Interviewer: The target is YjcQ protein, from Eubacteriales.

Target sequence: MATDIKQQVLQAIYAEYQKELPNMGEITSKKLQIEEQIFLAALMKLQNEKLIQGVFWSPAETMDIRRVRVLNRDNLFLTKEGVQYMENHSG

Starting binder sequence: MTKEEILEELKEEAKKYADEGLKMANRLIMRAPKKAREVAIAAGDKKLGDKEHDEVIVEGQEIRDEVLKEAAEAANN

Predicted structure:
């Protein structure tokens, strides 16, 4: 079983991207059976690496910066870099 | 088929489903980048396809916002 959560999340996003009518809302911690904070950290890492974009994170004012909170991800999309990455690792 | 033709088809489809809201509009705009890339690759120009993929996303979001705004204004009149 794969232990690379970032890769699992990216794979799920790529599979959704390949559909005729993608719905990135289907990519959730519950559906992937990944703990929520681990899932959100994977999304943040993917976005920091420019493989996805469109996730808006809540500002960390007085909160613990280790906790990740998403403000909005309705605009989540797989970038060309994300597509290229998955094409180079598929097969 | 060109990037501009793909975006025009997207705009017409987004108008057709505008009253279903933001989530449906977002799903529709996500079809265009894949299509633009695939058409360019089929024509032998992967570099153009990769470039147009991201361009179409940005332009599609602008179309989504315009269509939803127009639909909301029409619903209020």
């Amino acid at each position: 079983m794969a232990t690379d959560i970032k890769q699992q999340v990216l794979q799920a996003i790529y599979a959704e991207y390949q559909k005729e009518l993608p719905n990135m809302g289907e990519i959730t911690s519950k559906k992937l059976q990944i703990e929520e904070q681990i899932f959100l950290a994977a999304l943040m890492k993917l976005q920091n690496e420019k493989l996805i974009q469109g996730v808006f994170w809540s500002p960390a004012e007085t909160m613990d910066i280790r906790r990740v909170r998403v403000l909005n991800r309705d605009n989540l999309f797989l970038t060309k870099e994300g597509v290229q990455y998955m094409e180079n690792h598929s097969g | 088929m060109t990037k501009e033709e793909i975006l025009e088809e997207l705009k017409e489809e987004a108008k057709k489903y505008a009253d279903e809201g933001l989530k449906m509009a977002n799903r529709l705009i996500m079809r265009a980048p894949k299509k633009a890339r695939e058409v360019a690759i089929a024509a032998g120009d992967k570099k153009l396809g990769d470039k147009e993929h991201d361009e179409v996303i940005v332009e599609g979001q602008e179309i989504r916002d315009e269509v939803l705004k127009e639909a909301a204004e029409a619903a209020n009149n």

Nothing here has been tested at the bench: the structures are computed, and each effect is called from how a structure prediction model scores the interface.

Interviewer: First round: Lys15→Tyr/Lys34→Arg. Is predicted binding to the target lower or higher after these mutations?

Designer: Lys15, on the binder's helix 1, has no steady contact. Lys34, on helix 2, packs against the target's Tyr17 and Gln18 and hydrogen-bonds to the backbone of Gln18. Predicted binding is neither; it stays essentially the same, so the start remains the current lead. Tyr15 still finds no partner. Arg34 keeps the packing but not the hydrogen bond, probably because it has the same positive charge and a similar reach.

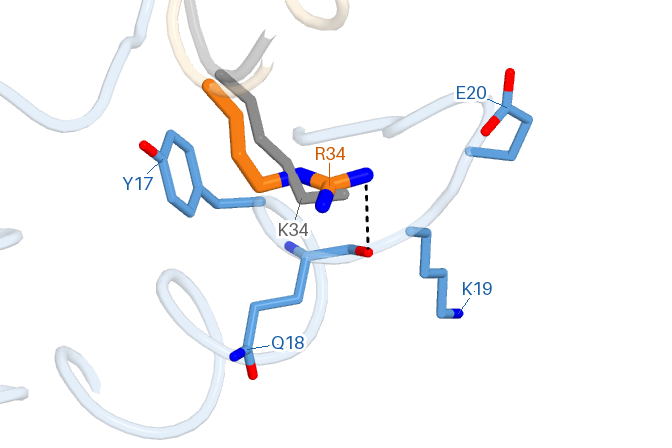
Close-up of Lys34→Arg, with the old side chain in gray, the new one in orange and the target's Tyr17, Gln18, Lys19 and Glu20 in blue. The close-ups each come from a single predicted structure, whose polar contacts are dashed; the text follows the consensus of the predictions, so the two can differ.

Interviewer: Next, Leu22→Met/Arg31→Ile. Are these something I'd regret ordering, binding-wise?

Designer: Both are on helix 2. Leu22 only grazes the target's Asp74, while Arg31 packs on Glu20 and Leu21 and hydrogen-bonds to Glu20's backbone. Probably, yes: binding is predicted to get worse, and the lead stands. The model settles on no reliable placement for this variant, so there are no new contacts to read. One likely factor is that Ile31 has no charge to offer beside an acidic Glu20, but the two mutations aren't separated.

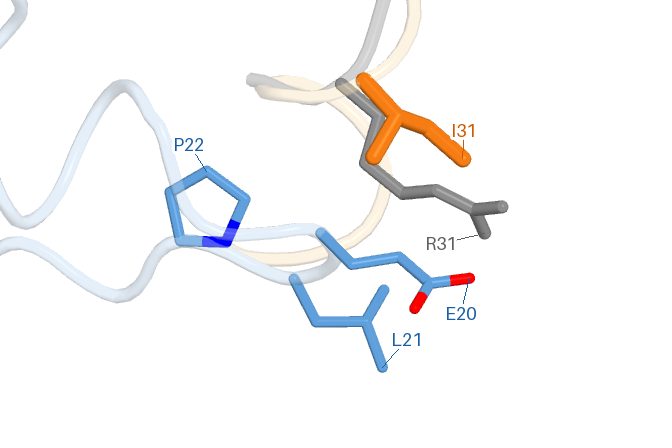
Close-up of Arg31→Ile, with the target's Glu20, Leu21 and Pro22.

Interviewer: Now Arg27→Val/Ile57→Glu/Gln61→Ile. Would you expect that to damage the interface?

Designer: Arg27, on helix 2, packs over the target's Leu21, Pro22 and Asn23. On helix 3, Ile57 packs on Phe77 and Gln61 brushes Asn75 and Phe77. Yes, binding likely suffers, and by a large margin in the prediction. The lead is unchanged. Again the complex can't be placed with confidence. A plausible contributor is Glu57, which would set a charge against an aromatic ring where a greasy side chain had been.

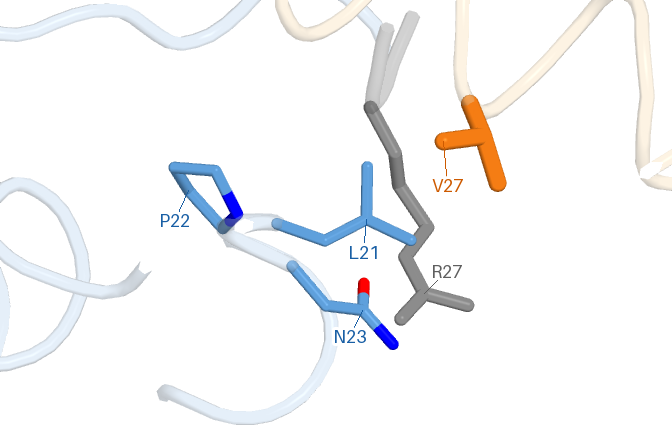
Arg27→Val laid onto the earlier design's pose, with the target's Leu21, Pro22 and Asn23.

Interviewer: Lys23→Arg/Arg27→Tyr/His53→Glu. Is the interaction likely to be reinforced?

Designer: Lys23 has no steady contact, and Arg27 covers Leu21, Pro22 and Asn23 as before. His53, on helix 3, hydrogen-bonds to the target's Tyr17 and packs on Tyr17, Thr79 and Val83. No, the interaction is likely undermined, with a large predicted drop, so the lead stays. No trustworthy pose comes out. Glu53 would be a negative charge in a spot near the target's Glu81, which may hurt, though Tyr27 could share the blame.

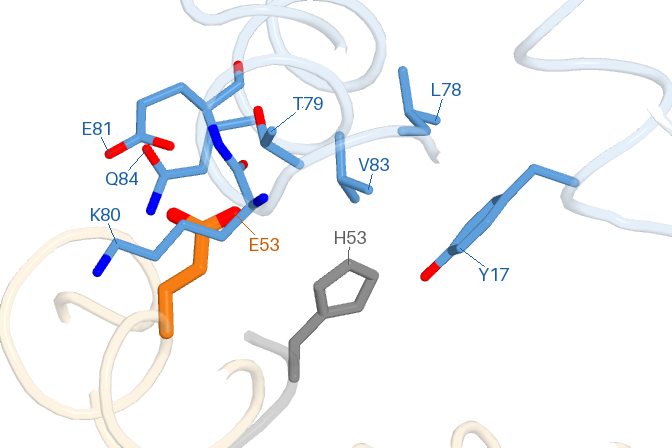
His53→Glu laid onto the earlier design's pose, with the target's Tyr17, Leu78, Thr79, Lys80, Glu81, Val83 and Gln84.

Interviewer: Lys34→Arg comes back, this time as Lys34→Arg/Ala72→Glu. What consequence does it have for binding?

Designer: Lys34 has the Tyr17 and Gln18 contacts I described, and Ala72, late in helix 3, touches nothing steadily. Binding is predicted to become stronger, a plain gain, so both mutations are carried forward. Arg34 now hydrogen-bonds to the backbones of Tyr17 and Lys19 while still packing on Tyr17 and Gln18. Nearby, Ile29 and Pro33 start packing on Phe77. Glu72 makes no contact. The new hydrogen bonds may help, but Arg34 gave no gain alongside Tyr15, so I can't credit it alone.

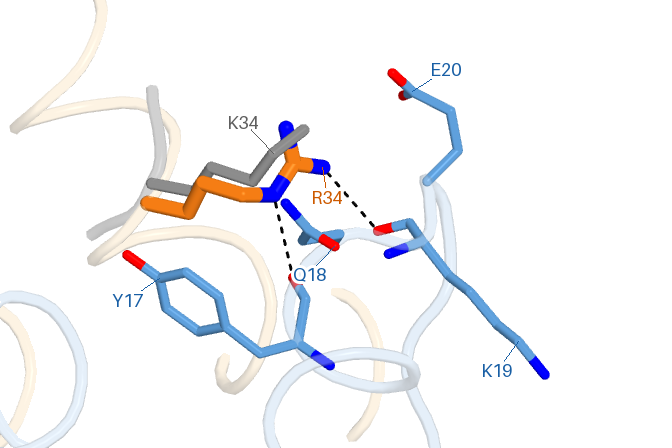
Close-up of Lys34→Arg in its second appearance, with the target's Tyr17, Gln18, Lys19 and Glu20.

Interviewer: On that new lead, Arg31→Asn/Arg34→Lys/Ile57→Leu. Is predicted binding lower or higher?

Designer: Arg31 now has a salt bridge with the target's Glu20, plus a hydrogen bond to its backbone and packing on Glu20 and Pro22. Arg34 holds the backbones of Tyr17 and Lys19, and Ile57 packs on Gln53 and Phe77. Lower, by a large predicted margin; the lead stays. The model gives no dependable pose. Asn31 can't form a salt bridge, which is a likely cost, while the other two swaps are milder in character.

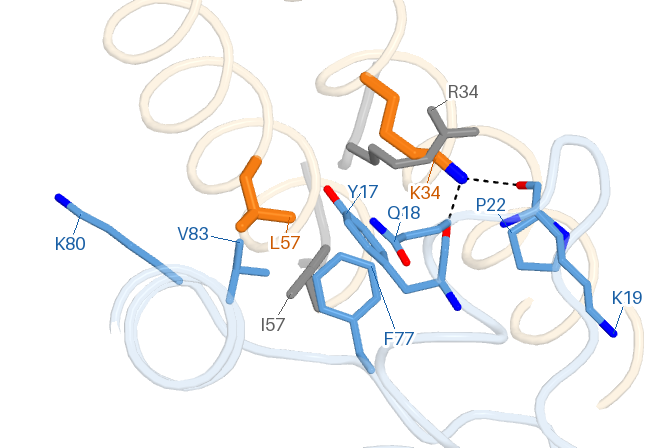
Close-up of Arg34→Lys and Ile57→Leu, with the target's Tyr17, Gln18, Lys19, Pro22, Phe77, Lys80 and Val83.

Interviewer: Lys23→Glu/Pro33→Ala/Lys47→Glu. Would I regret ordering that?

Designer: Lys23, on helix 2, and Lys47, on helix 3, have no steady contacts; Pro33 packs on the target's Phe77. No, binding is predicted to improve, and by a lot. All three mutations are carried forward. Glu23 gains a hydrogen bond to the target's Asn23, and Asn26 adds one to Asn75 and packs on Phe77. Ala33 and Glu47 touch nothing steadily, and Arg31 loses some contacts while keeping its salt bridge. The added polar contacts may contribute, but they don't obviously account for so large a gain.

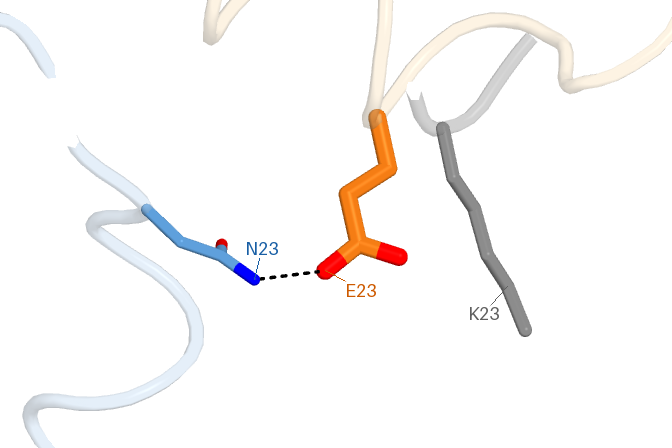
Close-up of Lys23→Glu, with the target's Asn23.

Interviewer: From there, Asn26→Met/Arg31→Val. Does this damage the interface?

Designer: Asn26, on helix 2, hydrogen-bonds to Asp74's backbone and to Asn75, and packs on Phe77. Arg31 pairs with Glu20 and packs on Leu21. Yes, binding likely suffers, with a large predicted loss, and the lead holds. Met26 still packs on Asn75 and Phe77, and Val31 on Leu21, but the hydrogen bonds and the salt bridge are gone. Neither nonpolar side chain can replace them, which probably matters.

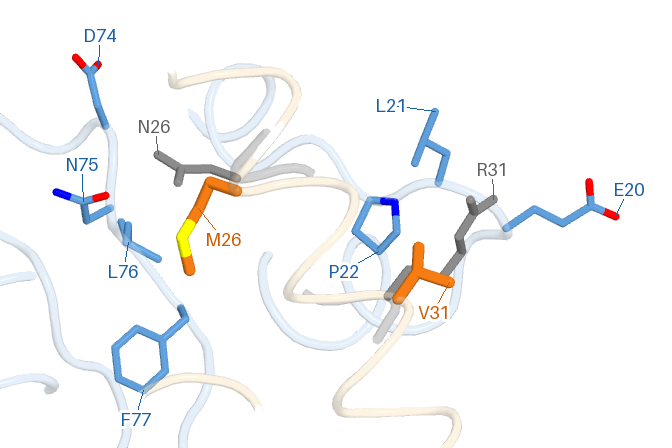
Close-up of Asn26→Met and Arg31→Val, with the target's Glu20, Leu21, Pro22, Asp74, Asn75, Leu76 and Phe77.

Interviewer: Arg27→Trp/Asp54→Trp. Is the interaction likely to be reinforced?

Designer: Arg27 hydrogen-bonds to the backbones of Leu21 and Pro22 and packs on both and on Asn23. Asp54, on helix 3, packs on Lys80 and hydrogen-bonds to its backbone, though it sits near the like-charged Glu81. No, likely undermined, and heavily so in the prediction; the lead stays. Trp27 keeps the packing and hydrogen-bonds to Asn23, but Trp54 hardly meets Lys80. Losing a negative charge beside that lysine is a likely cost, although the round doesn't separate the two.

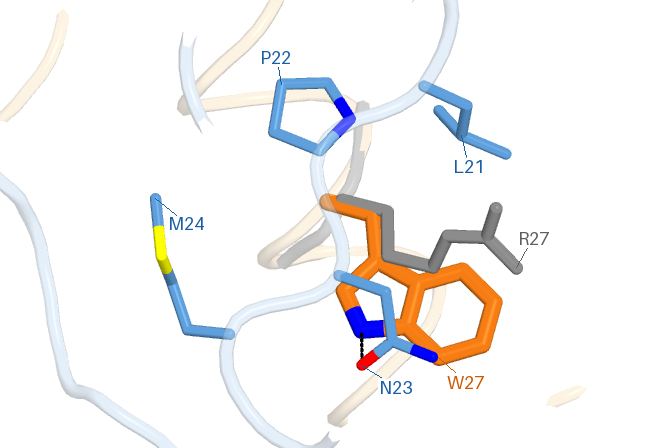
Close-up of Arg27→Trp, with the target's Leu21, Pro22, Asn23 and Met24.

Interviewer: Met30→Asp/Arg37→Gln/Arg64→Asn. What does that do to binding?

Designer: Met30, on helix 2, packs into a largely greasy patch: the target's Tyr17, Pro22, Met24, Phe77 and Leu78. Arg37 packs on Val83 and pairs with Glu87, and Arg64, on helix 3, hydrogen-bonds to Asn75. Binding is predicted to become much weaker, and the lead is kept. There is no reliable pose to inspect. A charged Asp30 among those nonpolar side chains is a likely problem, but all three positions lose something.

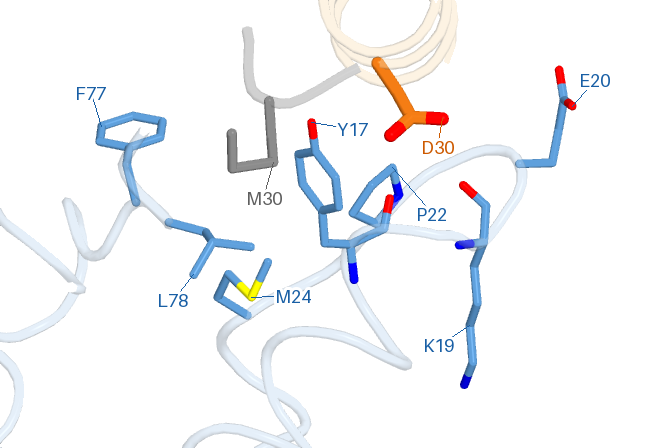
Met30→Asp laid onto the earlier design's pose, with the target's Tyr17, Lys19, Glu20, Pro22, Met24, Phe77 and Leu78.

Interviewer: Leu22→Met/Arg34→Phe/Lys51→Arg. Lower or higher?

Designer: Leu22 packs on Asp74, Arg34 packs on Tyr17 and hydrogen-bonds to the backbones of Tyr17 and Lys19, and Lys51, on helix 3, just skims Lys80. Lower, by a large predicted step, so the lead stays. Phe34 packs on Tyr17 and Gln18 but makes no hydrogen bonds, being nonpolar. Met22 loses Asp74, and Arg51 does no more than Lys51 did. The lost hydrogen bonds may matter, but the contacts alone don't settle it.

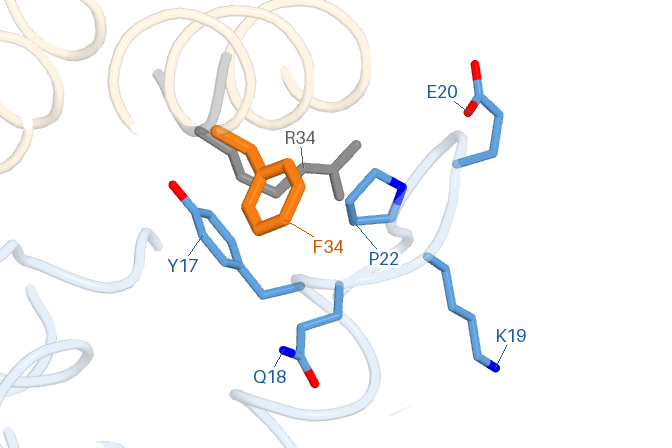
Close-up of Arg34→Phe, with the target's Tyr17, Gln18, Lys19, Glu20 and Pro22.

Interviewer: Arg31→Lys/Arg34→Gly. Something I'd regret?

Designer: These are the arginine paired with Glu20 and the one holding the Tyr17 and Lys19 backbones. Not really; predicted binding is about unchanged, and with no gain the lead stays as it was. Lys31 keeps its packing on Leu21 but not the salt bridge, and Gly34 scarcely reaches Tyr17. So Arg34's contacts look less essential than they appear. Lys31 does keep the positive charge near Glu20, which may help it pass.

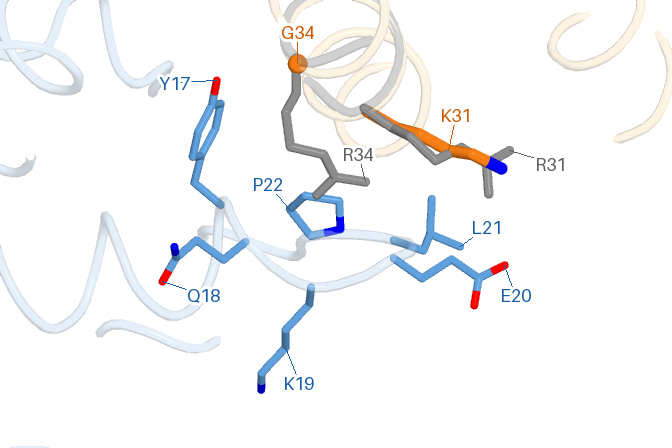
Close-up of Arg31→Lys and Arg34→Gly, with the target's Tyr17, Gln18, Lys19, Glu20, Leu21 and Pro22.

Interviewer: Glu23→Arg/Asn26→Lys. Is the interface damaged?

Designer: Glu23 hydrogen-bonds to the target's Asn23; Asn26 has its bonds to Asp74's backbone and Asn75, and its packing on Phe77. Yes, binding likely suffers, again by a large predicted margin. The lead doesn't change. Arg23 finds no steady partner. Lys26 forms a salt bridge with Asp74 but gives up Asn75 and Phe77. One opposite-charge pair apparently doesn't make up for what is lost across the two positions.

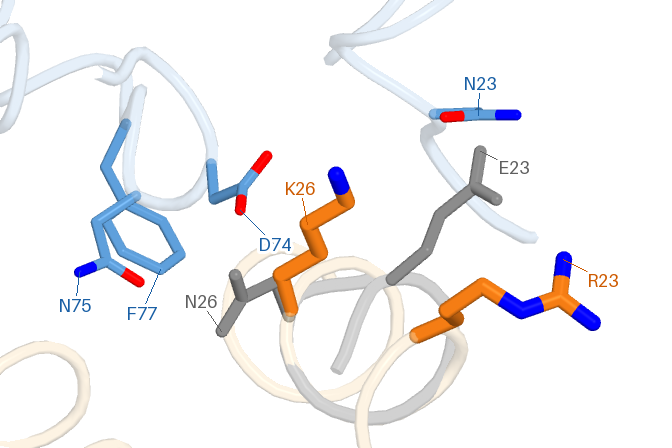
Close-up of Glu23→Arg and Asn26→Lys, with the target's Asn23, Asp74, Asn75 and Phe77.

Interviewer: Glu23→Lys/Arg27→Met/Leu28→Phe. Is the interaction reinforced?

Designer: Glu23 and Arg27 have the contacts already described, and Leu28, also on helix 2, only touches the edge of Leu21. No, it's likely left as is, so the lead stays. Lys23 loses the bond to Asn23 and merely grazes Asp74. Met27 drops its hydrogen bonds but still packs on Leu21, Pro22 and Asn23, and Phe28 now packs on Leu21. That retained nonpolar cover may offset the lost polar contacts.

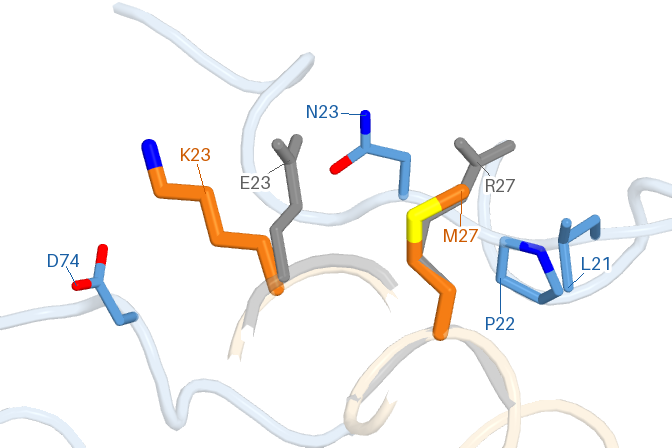
Close-up of Glu23→Lys and Arg27→Met, with the target's Leu21, Pro22, Asn23 and Asp74.

Interviewer: Asn26→Leu/Arg27→Thr. What consequence for binding?

Designer: Here both of those neighboring helix 2 contacts change at once. Binding is predicted to become much weaker, and the lead stands. Leu26 packs on Asn75 but loses both hydrogen bonds and Phe77. Thr27 packs on Leu21 and Pro22 and bonds to Pro22's backbone, but no longer reaches Asn23. Leu26 can't hydrogen-bond through its side chain, and Thr27 is smaller, so either could be costly.

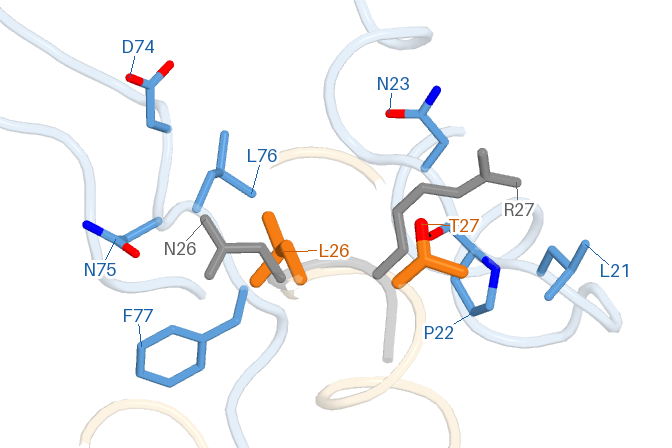
Close-up of Asn26→Leu and Arg27→Thr, with the target's Leu21, Pro22, Asn23, Asp74, Asn75, Leu76 and Phe77.

Interviewer: Arg31→His/Arg37→Glu/Arg64→Glu. Lower or higher?

Designer: The three arginines meet Glu20, Val83 with Glu87, and Asn75, respectively. Lower, with a large predicted loss; the lead is kept. No pose is firm enough to read. Glu37 would put a negative charge where Arg37 had paired with the target's Glu87, so repulsion is a reasonable suspicion, though not an isolated one.

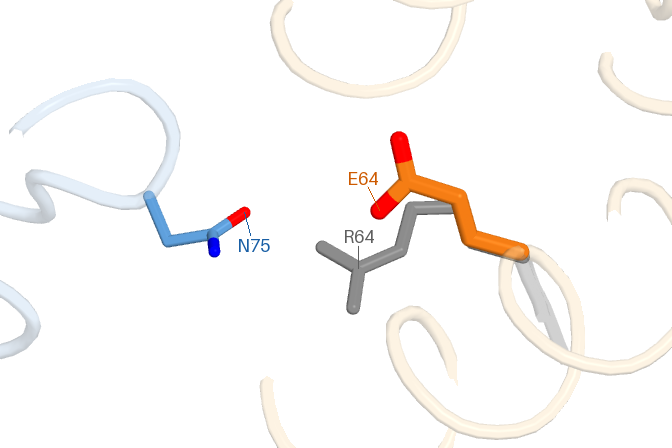
Arg64→Glu laid onto the earlier design's pose, with the target's Asn75.

Interviewer: Glu23→His/Arg34→Leu. Would I regret it?

Designer: Glu23 bonds to Asn23, and Arg34 holds the Tyr17 and Lys19 backbones. Probably; binding is predicted to get much worse, and the lead stays. His23 keeps the bond to Asn23. Leu34 packs on Gln18 but loses Tyr17 and the hydrogen bonds, and Arg31's salt bridge with Glu20 disappears too. A nonpolar side chain at 34 may fit this polar edge poorly, yet Gly34 was tolerated, so the lost contacts alone don't explain it.

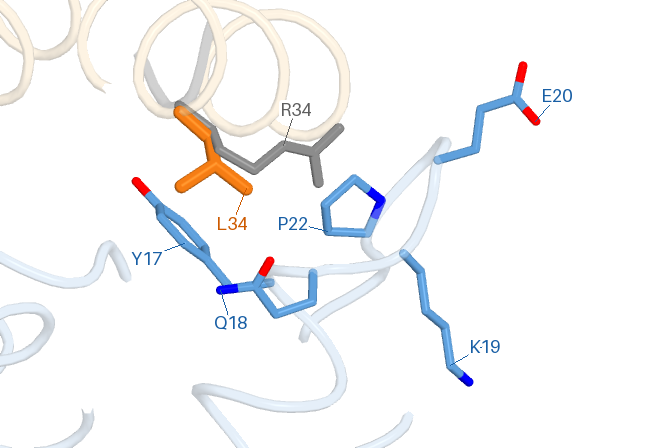
Close-up of Arg34→Leu, with the target's Tyr17, Gln18, Lys19, Glu20 and Pro22.

Interviewer: So which design comes out best overall?

Designer: The lead carrying Lys23→Glu/Pro33→Ala/Lys34→Arg/Lys47→Glu/Ala72→Glu. It is predicted to bind far better than the start, with a confidently modelled interface. Whether it really binds is unknown.

Final binder sequence: MTKEEILEELKEEAKKYADEGLEMANRLIMRAARKAREVAIAAGDKELGDKEHDEVIVEGQEIRDEVLKEAEEAANN

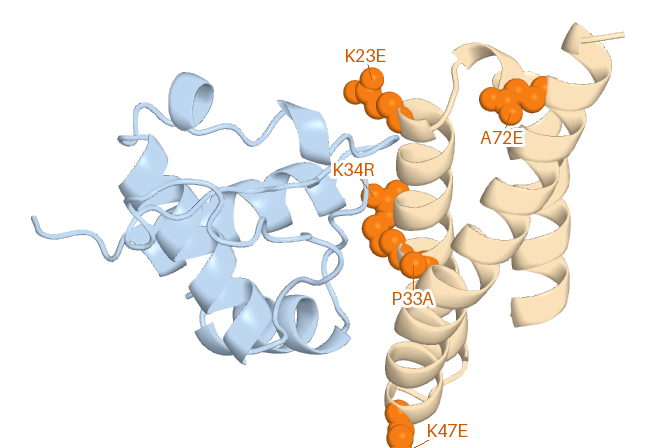
The whole final complex, with the target in pale blue, the binder in pale orange and the side chains that differ from the start as orange spheres.

Interviewer: What does this target want from a binder?

Designer: The predictions favor a helix 2 that mixes greasy and polar contacts, backed by helix 3. At the center, Met30 and Ile57 cover the target's Phe77 and its neighbors. Keep them nonpolar: the rounds that put an acid at either one fell sharply, though always with other changes.

Asn26 looks like the position to protect. Met, Lys and Leu there all came with large predicted losses. Each had a partner mutation, but a positive charge at 23 and a nonpolar Met27 were tolerated elsewhere, which adds to the suspicion about 26.

Near the target's acidic Glu20 and Glu87, the predictions favor positive charge at 31 and 37. Lys31 was tolerated; uncharged or acidic replacements at these positions appeared only in losing rounds. On helix 3, His53 by Tyr17, Asp54 by Lys80 and Arg64 by Asn75 are best left alone, since every round that changed them lost heavily, though never in isolation.

Other positions are looser. Position 27 needs cover over Leu21, Pro22 and Asn23, which Arg or Met supplies. Position 34 accepts Arg or even Gly, while Phe and Leu appeared only in losing rounds. Glu23 belongs to the best design, but its hydrogen bond seems dispensable. Above all, avoid acids against the greasy patch or near the target's own acids, and don't trade Asn26's polar contacts for bulk.